A phenylalanine one residue from the end of the chain is the most distinctive feature of this site, which also takes in several loops and parts of nearby helices and strands. The target is an SRPBCC domain-containing protein from Evansella, possibly a single domain of it, and the binder is a 92-residue minibinder. All structures and outcomes here are computed, and none has been confirmed by experiment.

Target sequence: MSDQPFVYEVYINAAPEELWRAMTDGEYTKKVVGAREYRSEWKTGATIESWMENGNIDGRGKILKIEPPELLVYNWNDIHLGDELEPSVITYKIEKTDSENVVKLTVTHENLLGRNTEFWPIVISDIKSYMETGKSMFGQPGSNFG

Starting binder sequence: GADEELKELEEFLEALLEFQEKNPKKAYLTLPMLLGLESGFDVLLEKKEEFESEESYEKAESLLRQVDAQIEIMIEKVKEQARREKRGEKPN

Predicted complex (target, then binder):
Amino acid sequence: MSDQPFVYEVYINAAPEELWRAMTDGEYTKKVVGAREYRSEWKTGATIESWMENGNIDGRGKILKIEPPELLVYNWNDIHLGDELEPSVITYKIEKTDSENVVKLTVTHENLLGRNTEFWPIVISDIKSYMETGKSMFGQPGSNFG
Amino acid sequence: GADEELKELEEFLEALLEFQEKNPKKAYLTLPMLLGLESGFDVLLEKKEEFESEESYEKAESLLRQVDAQIEIMIEKVKEQARREKRGEKPN
Repeated sequence: MSDQPFVYEVYINAAPEELWRAMTDGEYTKKVVGAREYRSEWKTGATIESWMENGNIDGRGKILKIEPPELLVYNWNDIHLGDELEPSVITYKIEKTDSENVVKLTVTHENLLGRNTEFWPIVISDIKSYMETGKSMFGQPGSNFG
Repeated sequence: GADEELKELEEFLEALLEFQEKNPKKAYLTLPMLLGLESGFDVLLEKKEEFESEESYEKAESLLRQVDAQIEIMIEKVKEQARREKRGEKPN
């Protein structure tokens, strides 16, 4: 059912600190598919928001746990859902591997309540491309879902 | 220039609408991209003097209205999907 967590694991040729910055620093987050600048004080209890170039906010949540460069847990809701759903919970976990400069990224998305998870592979693939080549691999959005 | 950017935004919108038509039960998945398009059109329209003609500026305004209408529709579809999942129902 929709209560099952979504889990996505990927290996990225990057140092843990580099990947952490790409996922938490607004200058980096706006360079991947979705073009959102994530803003937060990046500490437990802080608000986290996604900002668009036109100045609109389309998502908001709170950081539940943060241990740079290894762990980020936050709850999240799209602004447009208002009171319709309880927040989901997103976890990013970055683990070193036996290979120097290769990390494992695990994304977990819980309390889904009908939220779509199909966007995760696209976003994570784009982050991986950016980390490994310096360039986003983002294609035409329609062609990426076909 | 502004007209080139307009063409790119229009092509993106056309791709999203085609996806919705081919995937009606998954149409609501386009909402994040429609919001990004709205942002792109808002920024583009701030550059009125960079448009090649009044006609191309008016086209951008028309497309933004279309995007905004689509956003309203998709927001309601996302909410309906969430309510159905909360009750244990399947989407229509």

In the starting model, the binder's helix 2 runs past the target's Arg36, Met52, Asn54 and His80, with binder Met33 against the target's Phe119 and that near-terminal Phe145. Helix 3 lies along the target loops carrying Glu84 and Leu113, and helix 1 reaches target Pro141. Every substitution is in the binder, and each mutant is built on and compared with the running best, initially the starting design.

M33E+E89R ranks better and becomes the running best. In helix 2, Glu33 lies against target Gly142 instead of the two phenylalanines that methionine touched. In helix 3, Glu89 had no stable partner, whereas Arg89 forms a salt bridge with target Glu86 and rests on target Leu113. A positive charge plausibly suits this acidic stretch, although the two effects cannot be separated. Binder Leu35 also loses contact with target His80.

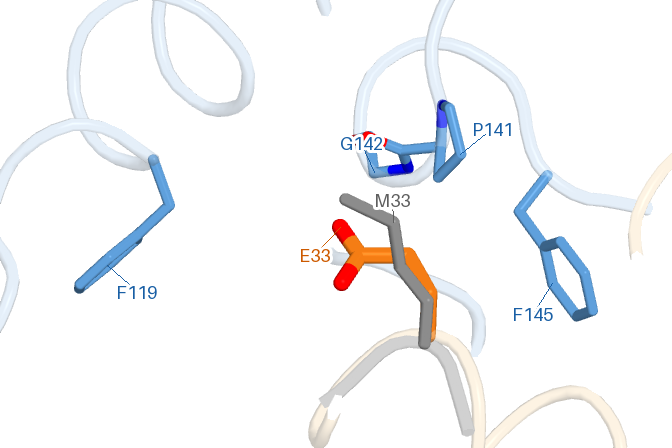
M33E near target Phe119, Pro141, Gly142 and Phe145, with the old side chain gray, the new one orange and target residues blue. Dashes in these pictures mark polar contacts in a single prediction; a bond that most other predictions lack is treated as absent in the text.

L35F+V78E ranks far worse, and the mutant cannot be placed reliably on the target. Leu35 in helix 2 had rested on target Met52, and Val78 in helix 3 on target Leu81. Extra bulk at the first hydrophobic contact or a charge at the second could each be responsible.

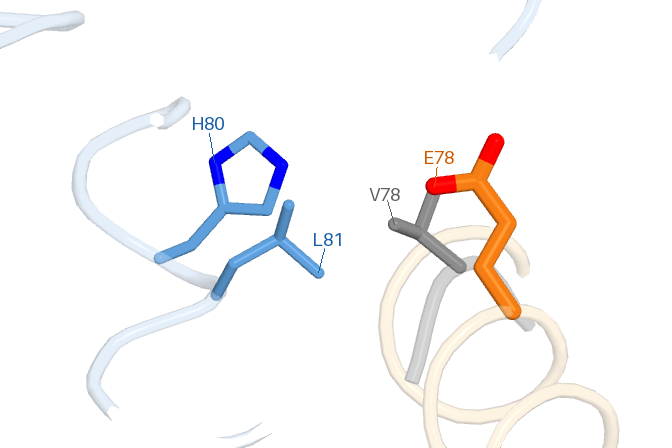
V78E laid onto the earlier design's pose, beside target His80 and Leu81.

With E33R+E38R, predicted binding is much weaker and the docking is uncertain. Glu33 had contacted target Gly142, while Glu38, also in helix 2, only grazed target Asn54 and Asn56. Reversing both charges makes this helix more positive, which may be unfavorable near target Arg36.

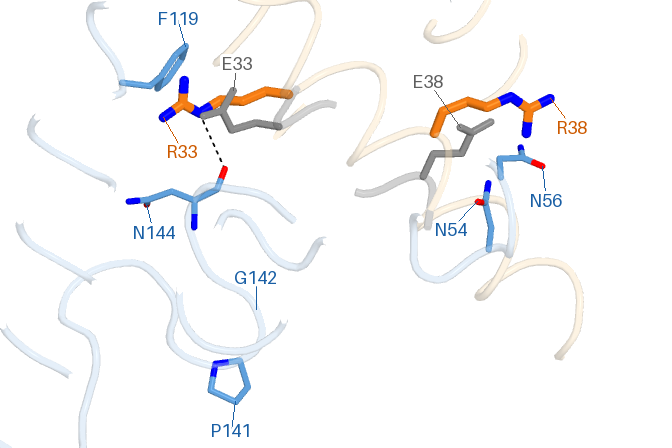
E33R and E38R with target Asn54, Asn56, Phe119 and Gly142.

L35F+A82S also ranks far worse. Phe35 lies against target His80 where leucine met Met52. Ser82 in helix 3 keeps alanine's contact with target Leu85 and adds a hydrogen bond to the target backbone at Leu113. A few contacts appear elsewhere, but binder Phe12 leaves target Phe145. This second large drop with L35F suggests that the ring fits poorly, though neither mutant isolates it.

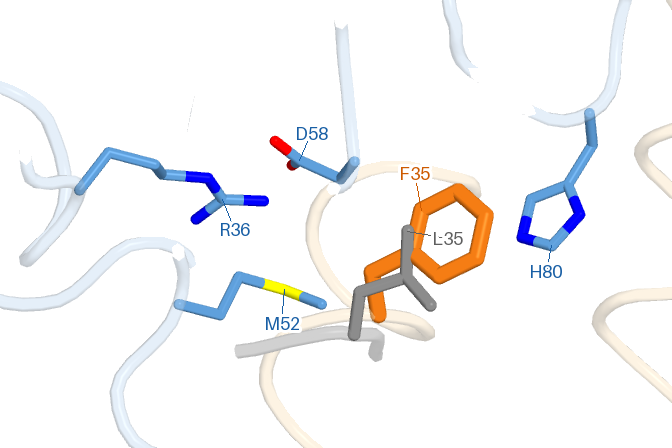
L35F among target Arg36, Met52, Asp58 and His80.

Predicted binding is weaker for E38R+E85A. Arg38 is as loosely associated with the two target asparagines as glutamate was. In helix 3, Glu85 spanned target Leu113 and Gly114, but alanine reaches only Leu113. The shorter side chain may cover this loop less well, and renewed contact between binder Leu35 and target His80 does not compensate.

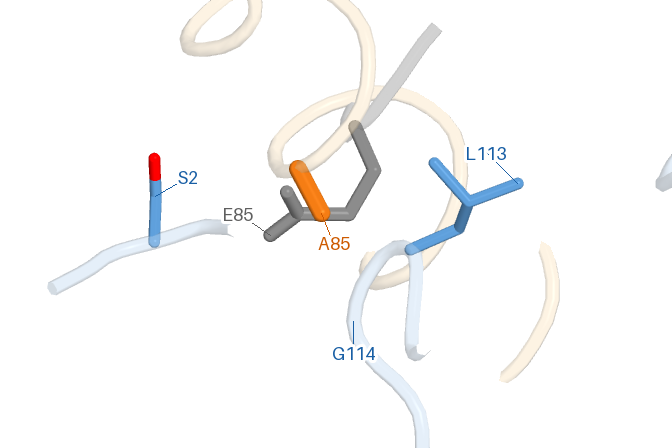
E85A beside target Ser2, Leu113 and Gly114.

L35V+K86Y ranks far below the running best and yields no dependable model of the complex. Valine is shorter than leucine and less suited to a helix, so it may fall short of target Met52. Tyrosine replaces Lys86 in helix 3, which had donated a hydrogen bond to the target backbone at Glu84. Either change could account for the drop.

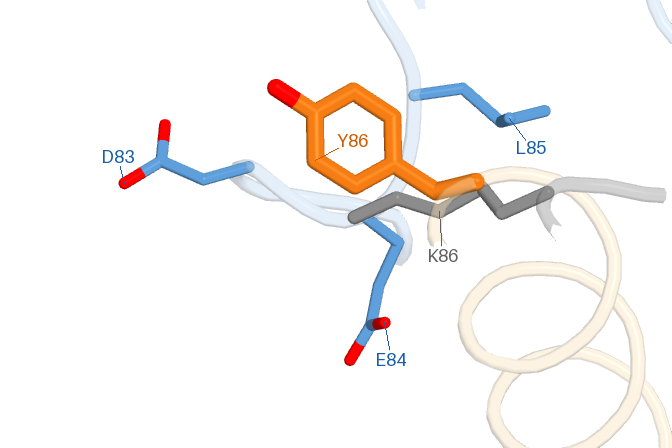
K86Y laid onto the earlier design's pose, near target Asp83, Glu84 and Leu85.

L9M+E85G ranks worse. Position 9 in helix 1 has no persistent target partner as either leucine or methionine. Gly85 gives up both target Leu113 and Gly114, and the contacts of binder Phe12 with target Phe145 and binder Leu35 with target Met52 also disappear. Together with the alanine mutant, this suggests that position 85 benefits from a longer side chain.

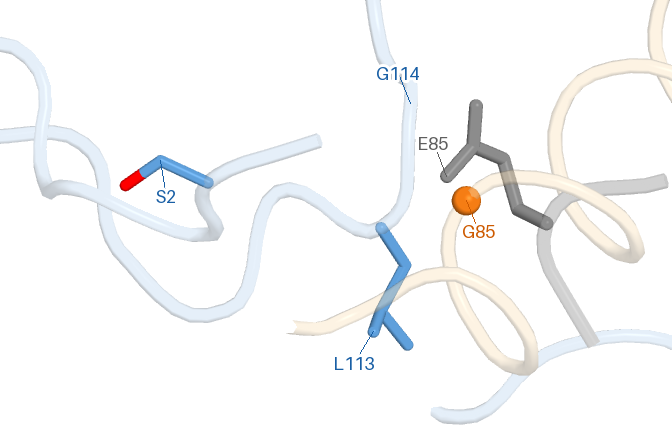
E85G with target Ser2, Leu113 and Gly114.

For S39L+R83E, predicted binding is far weaker, with no well-defined placement. Ser39 in helix 2 had nestled against target Met52 and Asn54, hydrogen bonding to the backbone of target Glu53 and Asn54. Leucine is larger and lacks the hydroxyl for those bonds. In helix 3, R83E replaces the salt-bridge partner of target Glu84 with a like charge, so both substitutions remove polar interactions.

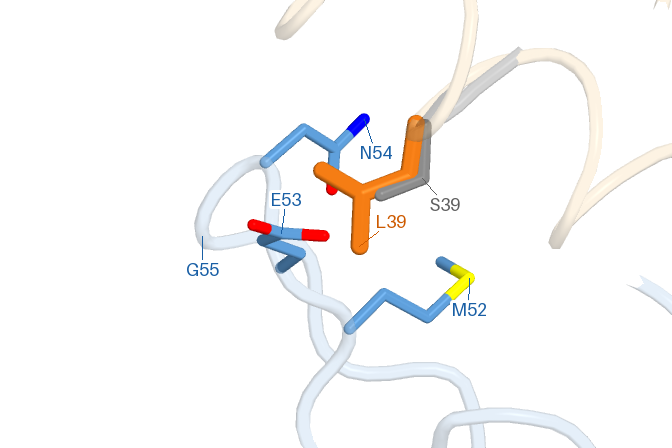
S39L laid onto the earlier design's pose, next to target Met52, Glu53, Asn54 and Gly55.

G36V+R89L leaves the ranking about the same and is not carried forward. Gly36 in helix 2 only brushed target Arg36 and Met52, whereas valine makes fuller contact with Met52. Leu89 retains target Leu113 but loses the salt bridge. Elsewhere, binder Phe12 trades target Phe145 for Pro141 and Gly142, and binder Glu85 releases target Leu113. Gains and losses may cancel, or the salt bridge may contribute little.

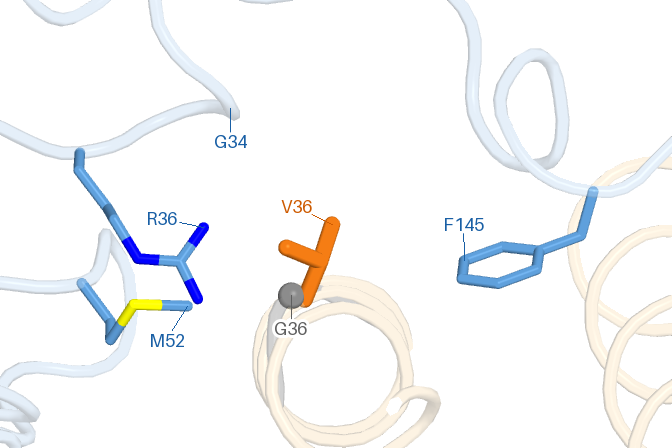
G36V among target Gly34, Arg36, Met52 and Phe145.

Predicted binding is likewise essentially unchanged by L29G+E33D, and the running best stands. In helix 2, Gly29 keeps only a trace of leucine's contact with target Asn116. Asp33 skims target Gly142, Asn144 and Phe145, while binder Lys26 settles against target Glu118. The Leu29 side chain appears dispensable in this pose, and a shorter acid seems acceptable at position 33.

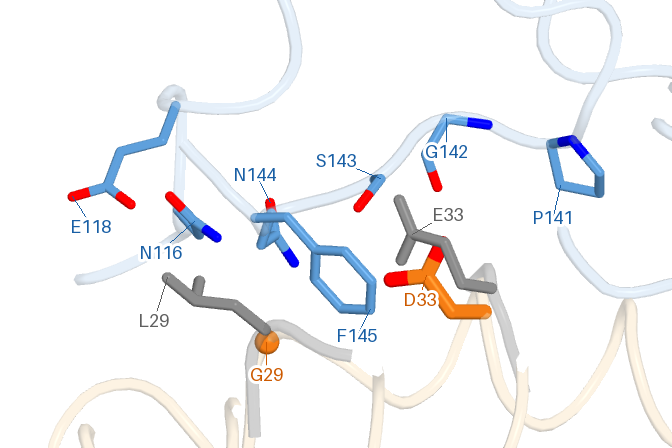
E33D and L29G with target Asn116, Glu118, Gly142, Asn144 and Phe145.

F12L+L16Q, both in helix 1, ranks worse. Phe12 had lain against target Phe145, but leucine only grazes target Pro141. Position 16 lacks a stable target contact before and after. The binder shifts, with its Tyr28 replacing Leu29 at target Asn116 and its Leu35 and Val43 gaining contacts. Losing the aromatic ring may loosen the hold on the target's tail, although a polar Gln16 could also disturb the binder's own packing.

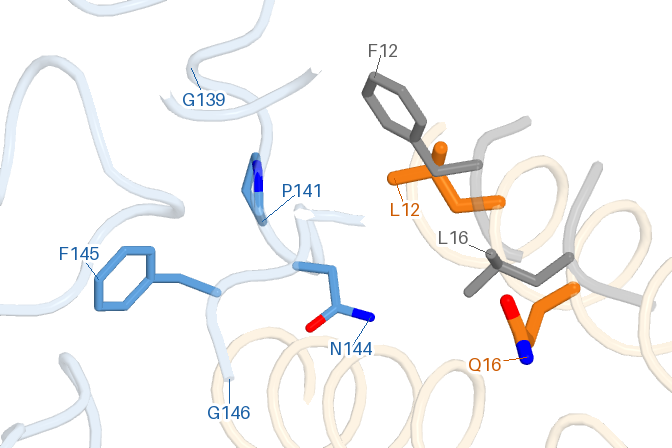
F12L and L16Q near target Pro141, Asn144 and Phe145.

P32Q+S39E ranks far worse, and its position on the target is unresolved. Pro32 in helix 2 had hydrogen bonded to target Arg36 through its backbone, which glutamine could in principle also do. Glu39 removes the serine hydroxyl and brings a larger, negative group toward target Glu53. As with S39L, the result is consistent with a tight space suited to serine, though Gln32 may contribute.

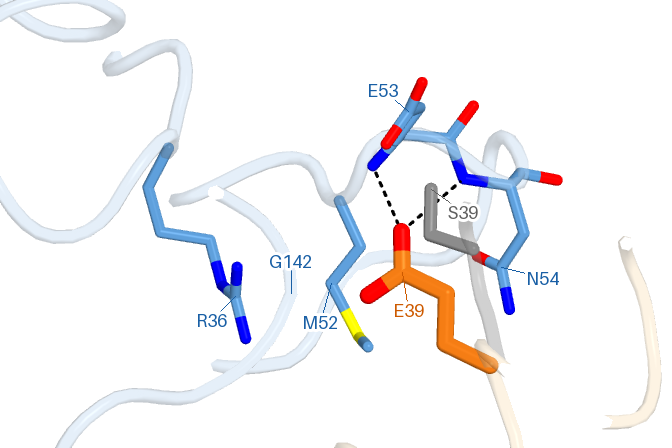
S39E with target Arg36, Met52, Glu53 and Asn54.

L16V+L31F weakens predicted binding. Val16 gains a contact with target Phe145, Phe31 in helix 2 touches target His80 just as leucine did, and binder Leu35 reaches His80 as well. These contacts do not explain the decline.

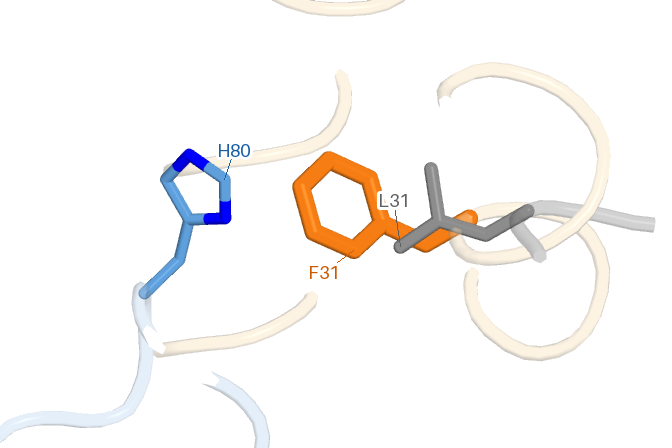
L31F beside target His80.

A far worse ranking follows E33R+D42L, for which no trustworthy complex emerges. Arginine again replaces the glutamate at target Gly142. Leucine cannot make the hydrogen bond that Asp42 in helix 2 formed with target Asn54. Both mutants containing Arg33 fall sharply, which argues against a positive charge there, although each carries a second substitution.

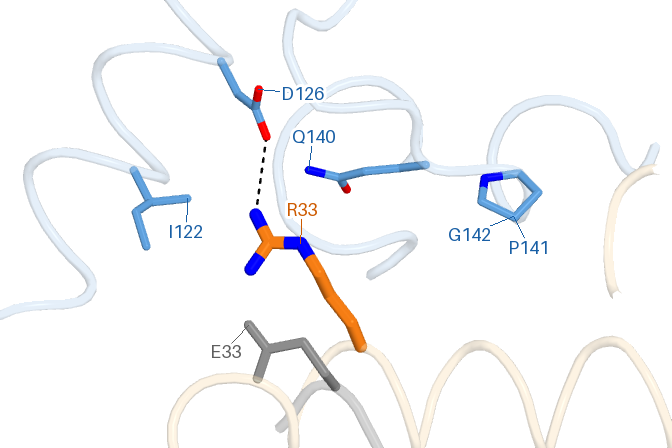
E33R near target Ile122, Asp126, Gln140, Pro141 and Gly142.

E33I+V43R ranks far worse too. Ile33 leaves target Gly142 for Phe119 and Phe145, the partners of the original methionine. Arg43 in helix 2 keeps valine's contact with target Glu53 and adds a salt bridge to it. These favorable-looking contacts do not account for the result, but the series so far suggests that position 33 prefers an acid to a hydrophobic residue.

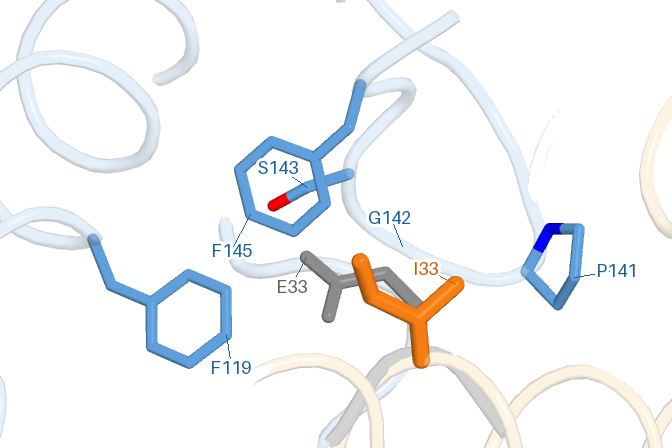
E33I with target Phe119, Pro141, Gly142 and Phe145.

L31V+E38D makes predicted binding much weaker, although both substitutions are conservative. Val31 still meets target His80, and Asp38 remains at the fringe of target Asn54 and Asn56. Several contacts form elsewhere, including a salt bridge from binder Arg89 to target Asp3, but binder Ser39 loses its hydrogen bond to the backbone of target Glu53. That loss may matter, as may the lower helix propensity of both new residues.

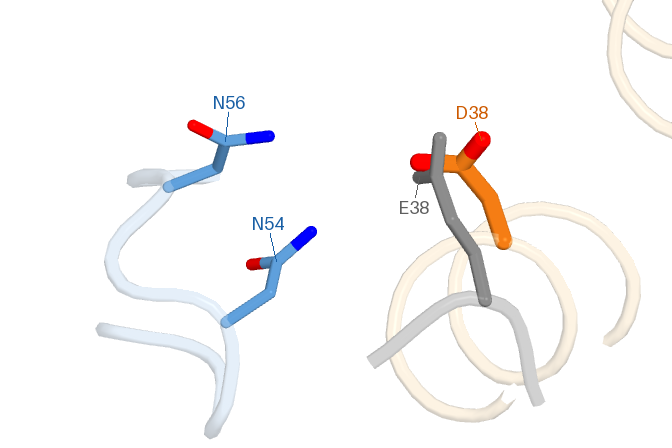
E38D beside target Asn54 and Asn56.

F12Y+P32F ranks better and becomes the running best. Where Phe12 touched target Phe145, tyrosine extends across target Gln140, Pro141, Gly142 and Phe145. Phe32 preserves the backbone hydrogen bond to target Arg36 and adds packing against target Gly34, Arg36 and Phe119. The binder shifts: its Tyr28 now hydrogen bonds to target Asp78, its Lys26 meets target Glu118, and its Leu29 no longer packs against target Asn116. Broader aromatic coverage is a plausible cause, but neither substitution can be credited alone.

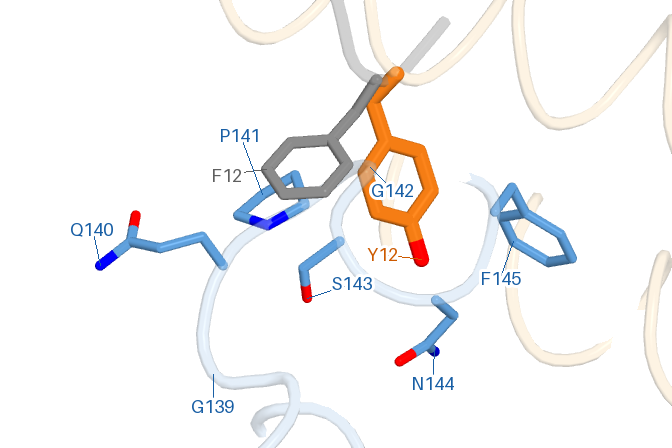
F12Y alongside target Gln140, Pro141, Gly142 and Phe145.

The best design overall is F12Y+P32F+M33E+E89R, which ranks far better than the starting design and has a confidently predicted interface.

Final binder sequence: GADEELKELEEYLEALLEFQEKNPKKAYLTLFELLGLESGFDVLLEKKEEFESEESYEKAESLLRQVDAQIEIMIEKVKEQARREKRGRKPN

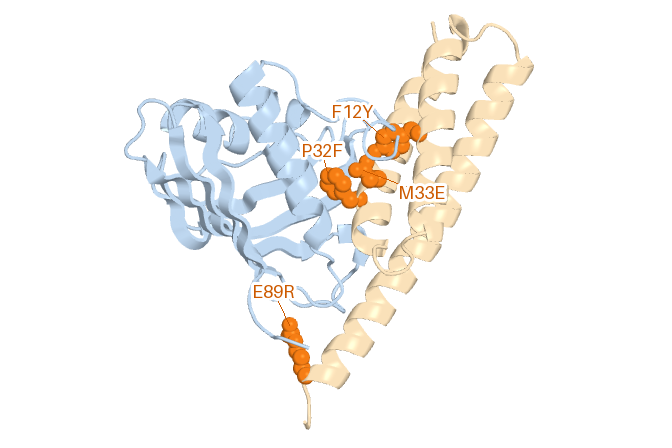
The final complex, with the target pale blue, the binder pale orange and the side chains that differ from the start as orange spheres.

For this target, the predictions favor aromatic residues at binder positions 12 and 32: tyrosine along the target's tail from Gln140 to Phe145, and phenylalanine against target Gly34, Arg36 and Phe119. They also favor an acid at position 33, where glutamate finally joins binder Leu16 and Phe19 around target Phe145. Elsewhere in helix 2, the preferred residues are leucines at 31 and 35 for the target's His80, Leu81 and Met52, and a small hydroxyl-bearing Ser39 with a hydrogen-bonding Asp42 for the target's Glu53–Asn54 loop. Binder Tyr28 adds a hydrogen bond to target Asp78.

In helix 3, the favored design keeps a hydrophobic Val78 at target Leu81, a positive Arg83 opposite target Glu84, and a long Glu85 over target Leu113 and Gly114. Binder Arg89 pairs with target Asp3 in the final model, although positions 89, 29 and 36 appear comparatively tolerant.

The predictions argue against arginine or isoleucine at 33, phenylalanine or valine at 31 and 35, leucine or glutamate at 39, truncation at 85, and replacement of Leu16 or Glu38. Because every mutant carries two substitutions, these preferences are inferences, best supported where several mutants agree.